# Side-chain replacements in a minibinder against a barstar-domain protein

The target is a barstar (barnase inhibitor) domain-containing protein from Rhodocyclales, possibly a single domain of it. Its site combines an exposed strand with neighbouring helices and loops.

Target sequence: MNPAAFARLLEDFERAGVYHLTPGGMDALAQACAQADLHLIQIPLKETPRMADALAILTQATQCPAHEGAHLDDLAEMLSDFSWLPANGYVLLVEDADNLIASEPSGVQKLLEAFQTACHHWQGQEIPFWAFIGLRGDGVALLPMIG

Starting 64-residue minibinder: SYYPGIVVELEPFEELVIVEVSLEGVPMPLRVIYDERDLQTEEGRERARQESAALFEHIYILNQ

Predicted complex (target, then binder):
């Protein structure tokens, strides 16, 4: 995947939202974020089957000063205010979410809904905010393969 | 084939293609970004549609 084309897509706040990312997109994302001058926040969930642990990792990755922002009910509000992380825009990359999806699918749906709410908030301010869900890391065995 | 009622749409953006999967009654679509070079053939397009739909089914339909 061409990082320069991806960077131009990332700058388009009207297309920003919640996306799933192929291995080719994963390889290009860091360079695309650097070219688009967007703050990349990596959320590594390898071997993280429980939502509470995932939320703790997410809260730490965003450098949130309030330790109580790690509940699903408060997540969209936390992600909609990055006063401690001033940037031209933001890209969340959730890595290796396969175990979490398998163990807590309802929690993952709520997580994705919180991301979508945050994306809509930032889009209304014309600031790019992207959430990428990487499912094809080392844990790809949970996804069906089509021929 | 995919779950009945699933709609798969492709939106070009330069040398990228956004594949969007949706189902009436599910509030969130699934979107995946592909390189258009992977979608130059009918087989490549059909593979992308099926992979995206299977991922949507896995997350929003089958693991409920």
């Amino acid at each position: 995947m061409n990082p320069a084309a991806f960077a131009r897509l990332l700058e388009d706040f009207e297309r920003a939202g919640v996306y799933h990312l192929t291995p080719g997109g994963m390889d290009a994302l860091a360079q695309a974020c650097a070219q688009a001058d967007l703050h990349l926040i990596q959320i590594p969930l390898k071997e993280t089957p429980r939502m509470a642990d995932a939320l703790a990792i997410l809260t730490q990755a965003t450098q949130c000063p309030a330790h109580e922002g790690a509940h699903l009910d408060d997540l969209a509000e936390m992600l909609s205010d990055f006063s401690w992380l001033p940037a031209n825009g933001y890209v969340l990359l959730v890595e290796d979410a396969d175990n979490l999806i398998a163990s807590e699918p309802s929690g993952v749906q709520k997580l994705l809904e919180a991301f979508q709410t945050a994306c809509h908030h930032w889009q209304g301010q014309e600031i790019p905010f992207w959430a990428f869900i990487g499912l094809r890391g080392d844990g790809v065995a949970l996804l069906p393969m089509i021929g | 084939s995919y779950y009945p009622g699933i709609v798969v749409e492709l939106e070009p953006f330069e040398e990228l293609v956004i594949v969007e999967v949706s189902l009436e009654g599910v509030p969130m679509p699934l979107r995946v970004i592909y390189d258009e070079r992977d979608l130059q053939t009918e087989e490549g397009r059909e593979r992308a549609r099926q992979e995206s739909a299977a991922l949507f089914e896995h997350i929003y339909i089958l693991n409920q």

All structures and outcomes here come from computation, not from measurements of binding. Each variant is compared with the parent sequence, the best design so far. Replacements are always in the binder, and target residues are labelled as such.

## Glu15 to His

Q: What does histidine do at this loop position?

A: The variant ranks far lower. Glu15 hydrogen-bonds to target Asn2 and rests against target Ala5. His15 finds no lasting partner and the binder shifts, suggesting that glutamate helps anchor the loop.

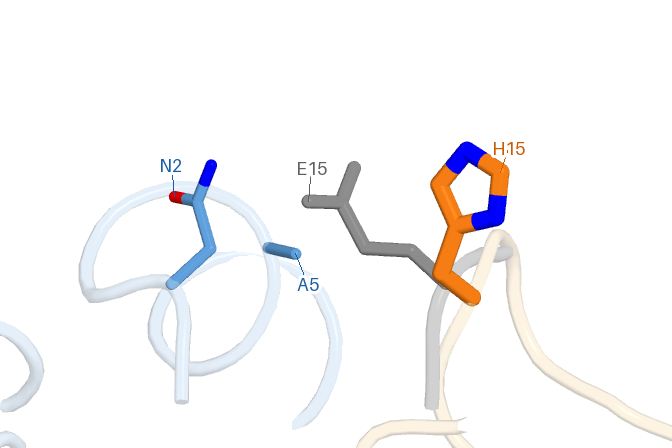
Glu15 to His near target Asn2 and Ala5, with the old side chain gray, the new one orange and target residues blue. Here and below, any dashes link polar atoms that lie close in one sampled model; the discussion ignores those that don't recur across predictions.

## Phe13 to Leu

Q: How does leucine compare with phenylalanine in the first strand?

A: It is predicted to be harmless, but is not kept. Leu13 still meets target Arg8 and Leu9, though no longer target Arg15, so a smaller hydrophobic group seems sufficient.

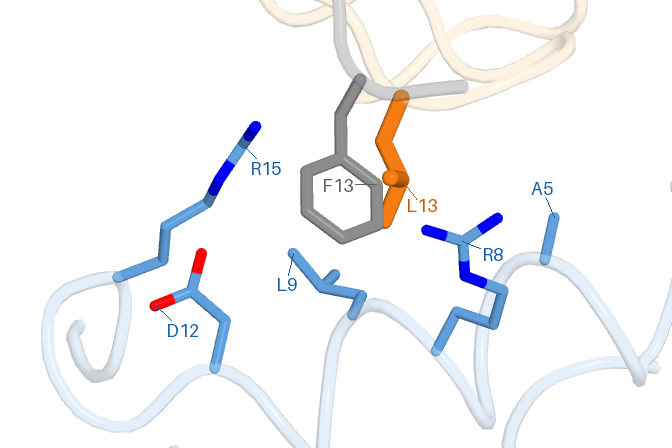
Phe13 to Leu near target Arg8, Leu9 and Arg15.

## Arg47 to Tyr and Tyr60 to Thr

Q: What follows from these replacements in the binder's helix?

A: Together they are expected to hurt. Tyr47 reaches target Pro23, where arginine had no stable contact, but Thr60 gives up tyrosine's packing against target Gln109. The binder also moves, and this variant cannot separate the effects.

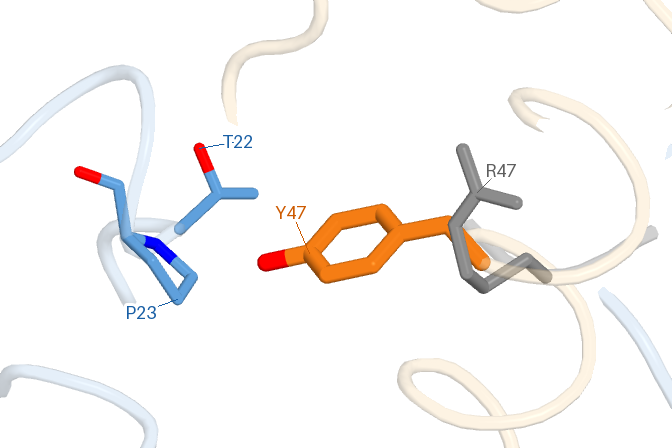
Arg47 to Tyr near target Thr22 and Pro23, with the old binder overlaid on the new pose.

## Tyr34 to Phe and Ile59 to Asp

Q: What if the third strand loses a hydroxyl and the helix gains an acid?

A: The pair ranks lower. Phe34 preserves the contact with target Thr22. Ile59 grazes target His20, Gln109 and Leu112, whereas Asp59 holds none of them in a shifted pose. Charge may suit this partly hydrophobic patch poorly.

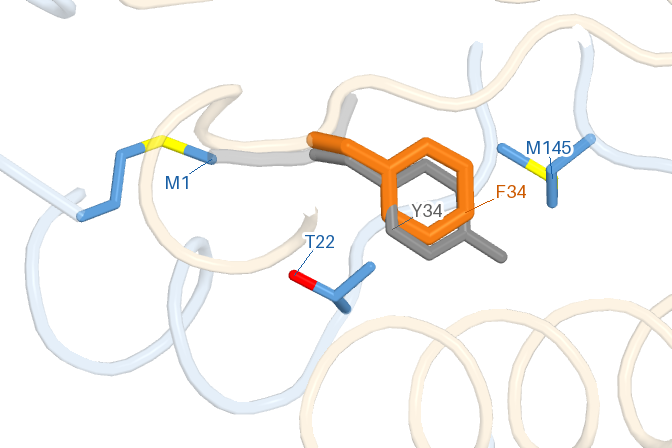
Tyr34 to Phe near target Met1, Thr22 and Met145.

## Asn63 to Pro

Q: How does proline fare near the binder's C-terminus?

A: It is predicted to be helpful, and this variant becomes the parent sequence. Both residues lie against target Pro105, so contacts alone do not explain the gain. Proline restricts the backbone and may steady the tail.

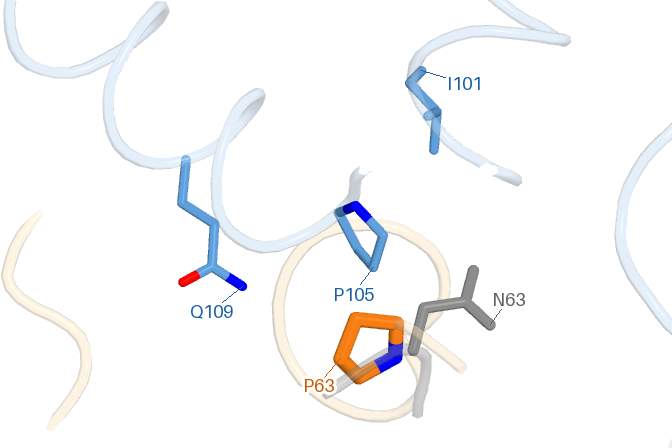
Asn63 to Pro near target Ile101, Pro105 and Gln109.

## Ile33 to Val and Arg37 to Phe

Q: What comes of a smaller strand residue and an aromatic loop residue?

A: They are predicted to weaken binding. Ile33 nestles among target Met1, Phe6, Leu9, Tyr19 and Phe132. Of these, Val33 retains only Leu9 and Tyr19, although it adds a backbone hydrogen bond to target His20. Poorer hydrophobic filling is plausible, but position 37 may contribute despite making no lasting contact in either form.

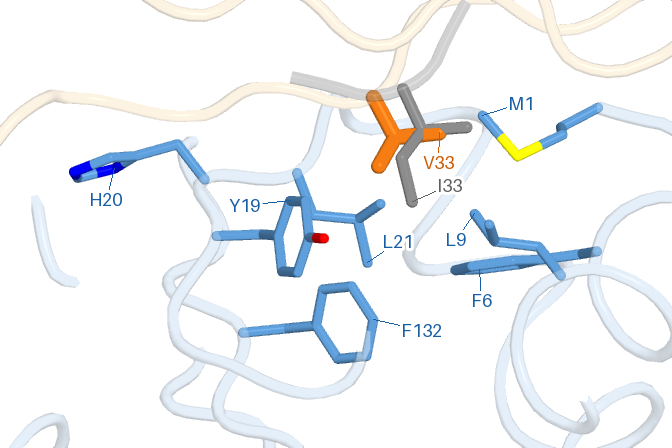
Ile33 to Val near target Phe6, Leu9, Tyr19 and Phe132.

## Leu30 to Lys

Q: What does a positive charge do here in the third strand?

A: It is predicted to be very harmful. Leu30 sits against target His20, while Lys30 only brushes target His20 and Leu112. New hydrogen bonds form along the strand, but apparently cannot offset looser packing and a charge beside a hydrophobic surface.

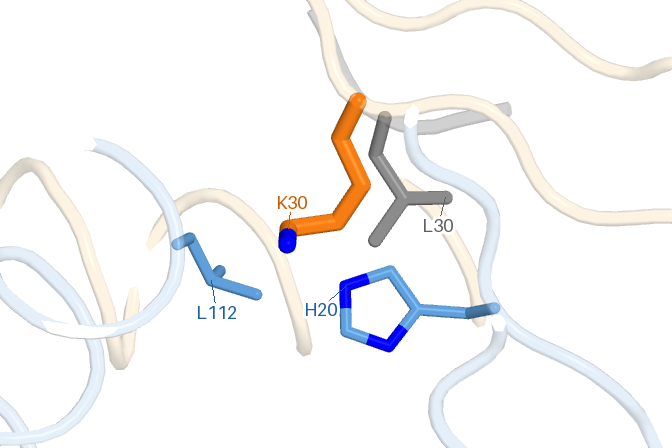
Leu30 to Lys near target His20 and Leu112.

## Tyr60 to Thr

Q: How does this helix replacement behave alone?

A: It ranks lower. The packing against target Gln109 disappears, as do binder Ile59's backbone hydrogen bond to that residue and binder Pro63's contact with target Pro105. The large ring may help seat this end of the helix.

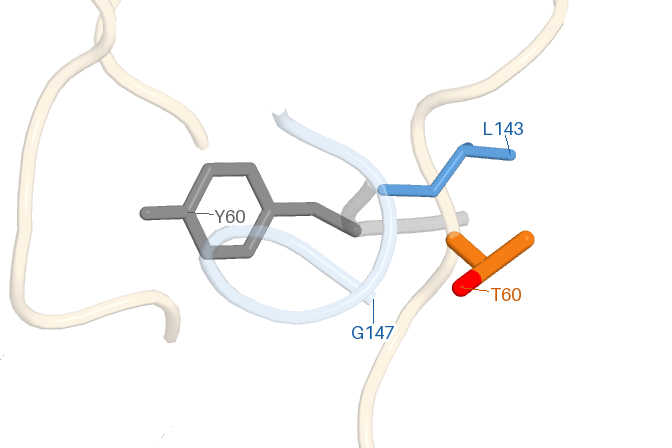
Tyr60 to Thr with target Leu143 and Gly147, the old binder overlaid on the new pose.

## His58 to Asp and Tyr60 to His

Q: What happens with an acid and a smaller ring on the helix?

A: The combination is expected to hurt. Asp58 loses histidine's faint contact with target Ile101, and His60 hardly reaches target Gln109. The binder shifts and its Pro63 leaves target Pro105, consistent with a less securely seated helix.

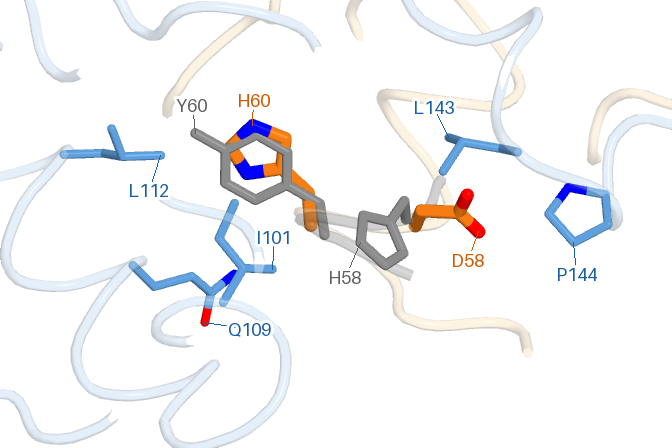
His58 to Asp and Tyr60 to His near target Ile101, Gln109 and Leu112.

## Glu14 to Asp and Ile59 to Glu

Q: How do a shorter loop acid and a new helix acid fare?

A: They rank far lower. Asp14 keeps the salt bridge to target Arg8 but loses the packing against it, and Glu59 lacks isoleucine's backbone hydrogen bond to target Gln109. As the pose changes, contacts with target Val18, His20 and Phe132 are also lost. Either replacement could be responsible.

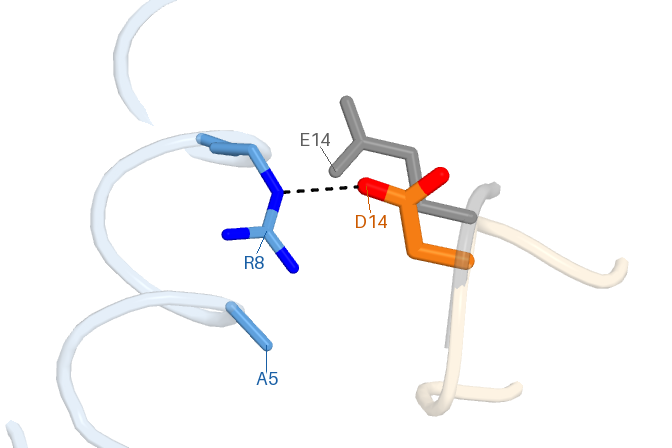
Glu14 to Asp near target Ala5 and Arg8.

## Arg37 to Asn

Q: What if this loop arginine becomes a neutral amide?

A: Binding is predicted to weaken greatly. Neither residue contacts the target consistently, so there is no direct explanation. Elsewhere, binder Ile59 loses its hydrogen bond to target Gln109; an effect on the binder's shape or charge balance is possible.

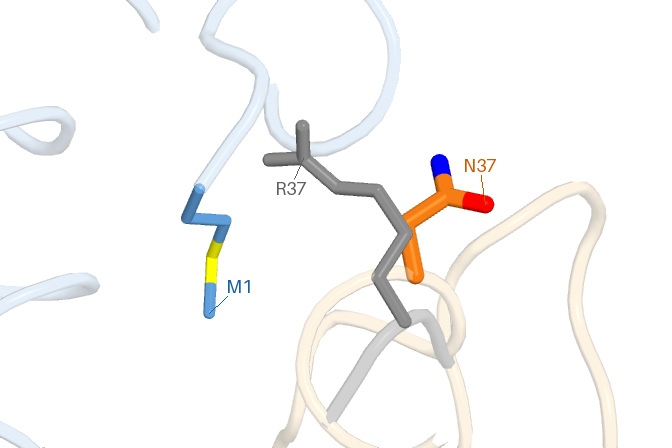
Arg37 to Asn with target Met1.

## Val32 to Asn

Q: What does a polar side chain do at this third-strand position?

A: The variant ranks lower. Asn32 keeps valine's contact with target His20 and adds a hydrogen bond to it. However, binder Met28 comes away from target Val18, Leu112 and Gln116, which may cost more than the new bond returns.

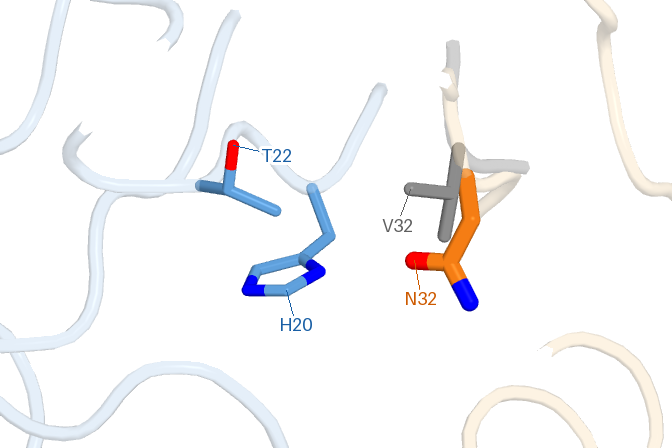
Val32 to Asn near target His20 and Thr22.

## Glu15 to Asp

Q: How does shortening this loop acid affect the design?

A: The ranking is about the same, and Glu15 stays. Asp15 retains the hydrogen bond to target Asn2 while giving up packing and the salt bridge to target Arg8 seen in the parent sequence. Set beside the histidine variant, this suggests that the hydrogen bond or the negative charge matters more than length.

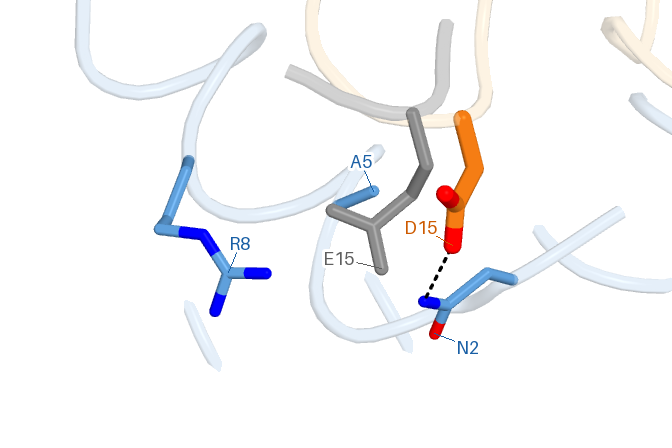
Glu15 to Asp near target Asn2, Ala5 and Arg8.

## Leu30 to Asn and Arg31 to Leu

Q: What results from replacing these neighbours in the third strand?

A: The pair is predicted to strengthen binding and joins Pro63 in the parent sequence. Position 30 still meets target His20, and position 31 still lies against target Tyr19 and pairs with the backbone of target His20.

Further along, binder Ile33 gains backbone hydrogen bonds with target His20 and Thr22 and packing against target Leu21, while some contacts near the target's N-terminus lapse. Longer strand pairing may explain the gain, but neither replacement can be credited alone.

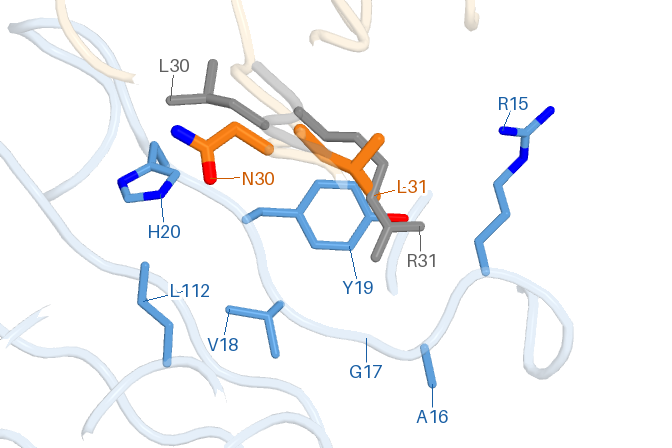
Leu30 to Asn and Arg31 to Leu near target Val18, Tyr19 and His20.

## His58 to Tyr

Q: What does a larger ring do at this helix position?

A: It is predicted to be neutral and is not adopted. His58 now lies against target Ile101, Ala102 and Pro105. Tyrosine keeps these contacts, adds target Met145, and moves a hydrogen bond from the backbone of target Ile101 to that of Ala102. Either ring seems to fit.

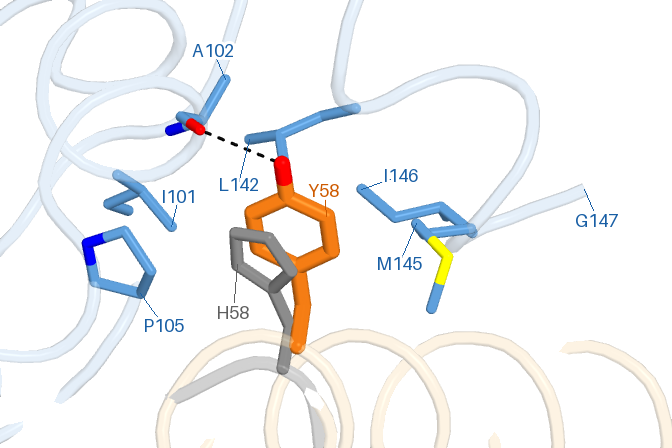
His58 to Tyr near target Ile101, Ala102, Pro105 and Met145.

## Phe13 to Leu, with Asn30, Leu31 and Pro63

Q: How does this replacement fare in the current parent sequence?

A: Again it ranks about level, and Phe13 stays. This time leucine keeps target Arg15 and loses target Arg8 and Leu9, suggesting that the exact packing here matters little.

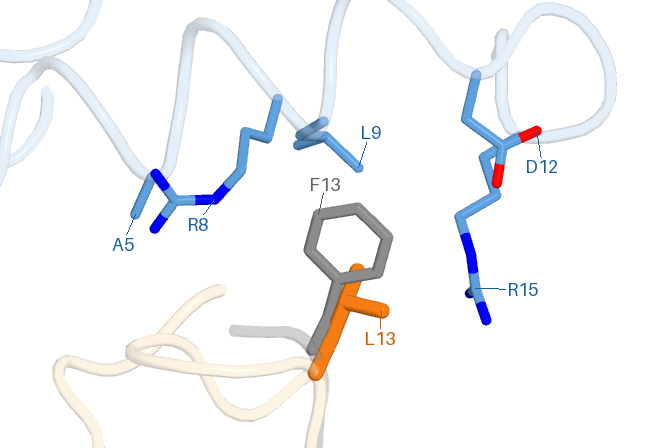
Phe13 to Leu near target Arg8, Leu9 and Arg15.

## Glu14 to Leu and Ile59 to Ser

Q: What if the loop gains a hydrophobic residue and the helix a small polar one?

A: The variant ranks far lower, and the binder cannot be placed reliably. In the parent sequence, Glu14 forms a salt bridge with target Arg8, and Ile59 fits against target Val108, Gln109 and Leu112. Losing either the charge or the bulk could matter, but the new contacts are unknown.

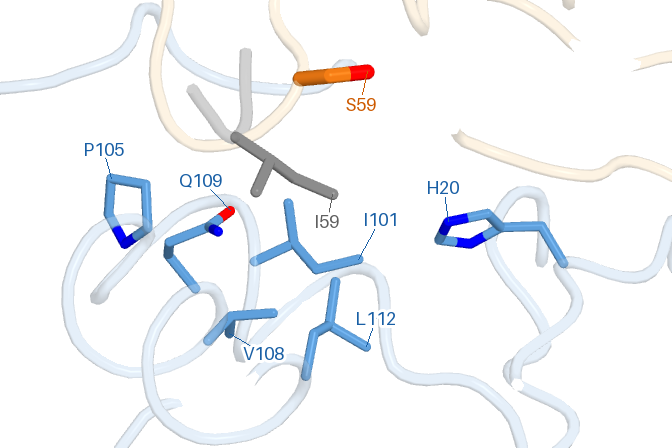
Ile59 to Ser with target Val108, Gln109 and Leu112.

## Tyr60 to Thr, with Asn30, Leu31 and Pro63

Q: What does threonine do here in the current parent sequence?

A: It is expected to hurt greatly. Thr60 only skims target Gln109, where tyrosine rests. Binder Ile33 also loses its hydrogen bonding to target Thr22, and binder His58 its packing against target Ala102, so the disturbance appears to spread across the interface.

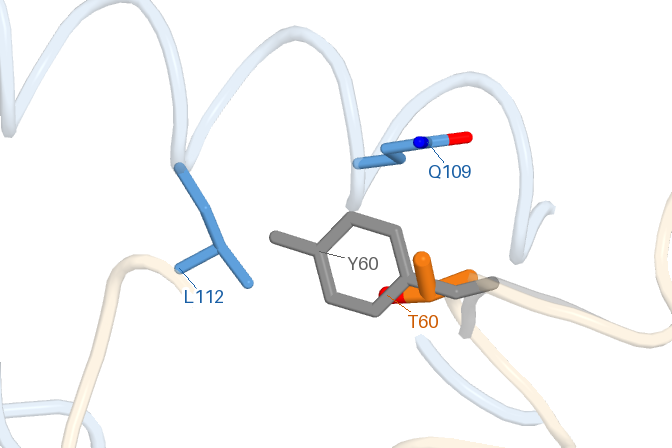
Tyr60 to Thr near target Gln109 and Leu112.

## Leu16 to Pro and Tyr60 to Phe

Q: What follows from proline in the second strand and phenylalanine in the helix?

A: The pair is predicted to be very harmful, and no trustworthy pose emerges. In the parent sequence, Leu16 covers target Met1, Ala5 and Phe6, while Tyr60 meets target Gln109. Proline lacks a backbone NH and may disrupt the strand, though losing tyrosine's hydroxyl could also matter.

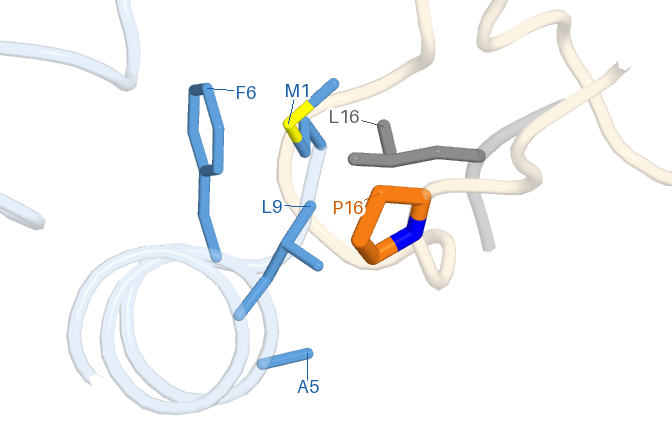
Leu16 to Pro with target Met1, Ala5, Phe6 and Leu9.

## What this target wants from a binder

The best design carries Leu30 to Asn, Arg31 to Leu and Asn63 to Pro. It ranks far higher than the start, and its interface is predicted with confidence.

Final sequence: SYYPGIVVELEPFEELVIVEVSLEGVPMPNLVIYDERDLQTEEGRERARQESAALFEHIYILPQ

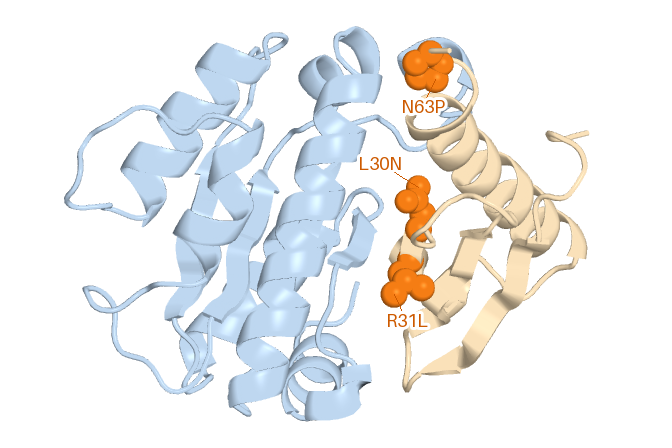
The final complex, with the target pale blue, the binder pale orange and side chains that differ from the start as orange spheres.

The predictions favor a binder strand that pairs with the backbone of target His20 and Thr22. Asn30 and Leu31 together suit that strand, along with Val32 and a bulky hydrophobic Ile33 facing target Phe6, Tyr19 and Phe132. Binder Leu16 and Met28 supply further hydrophobic packing.

On one flank, the predictions favor an acid at binder position 15 for target Asn2, with Glu14 retained opposite target Arg8 and either phenylalanine or leucine at 13. On the other, they favor histidine or tyrosine at 58, hydrophobic Ile59, Tyr60 against target Gln109, and Pro63 against target Pro105.

They argue against His15, Lys30, Asn32, Thr60 and Asn37 in the binder, even though position 37 makes no lasting target contact. Proline at 16, valine at 33, and acids or serine at 59 also look worth avoiding, although that evidence comes only from paired replacements.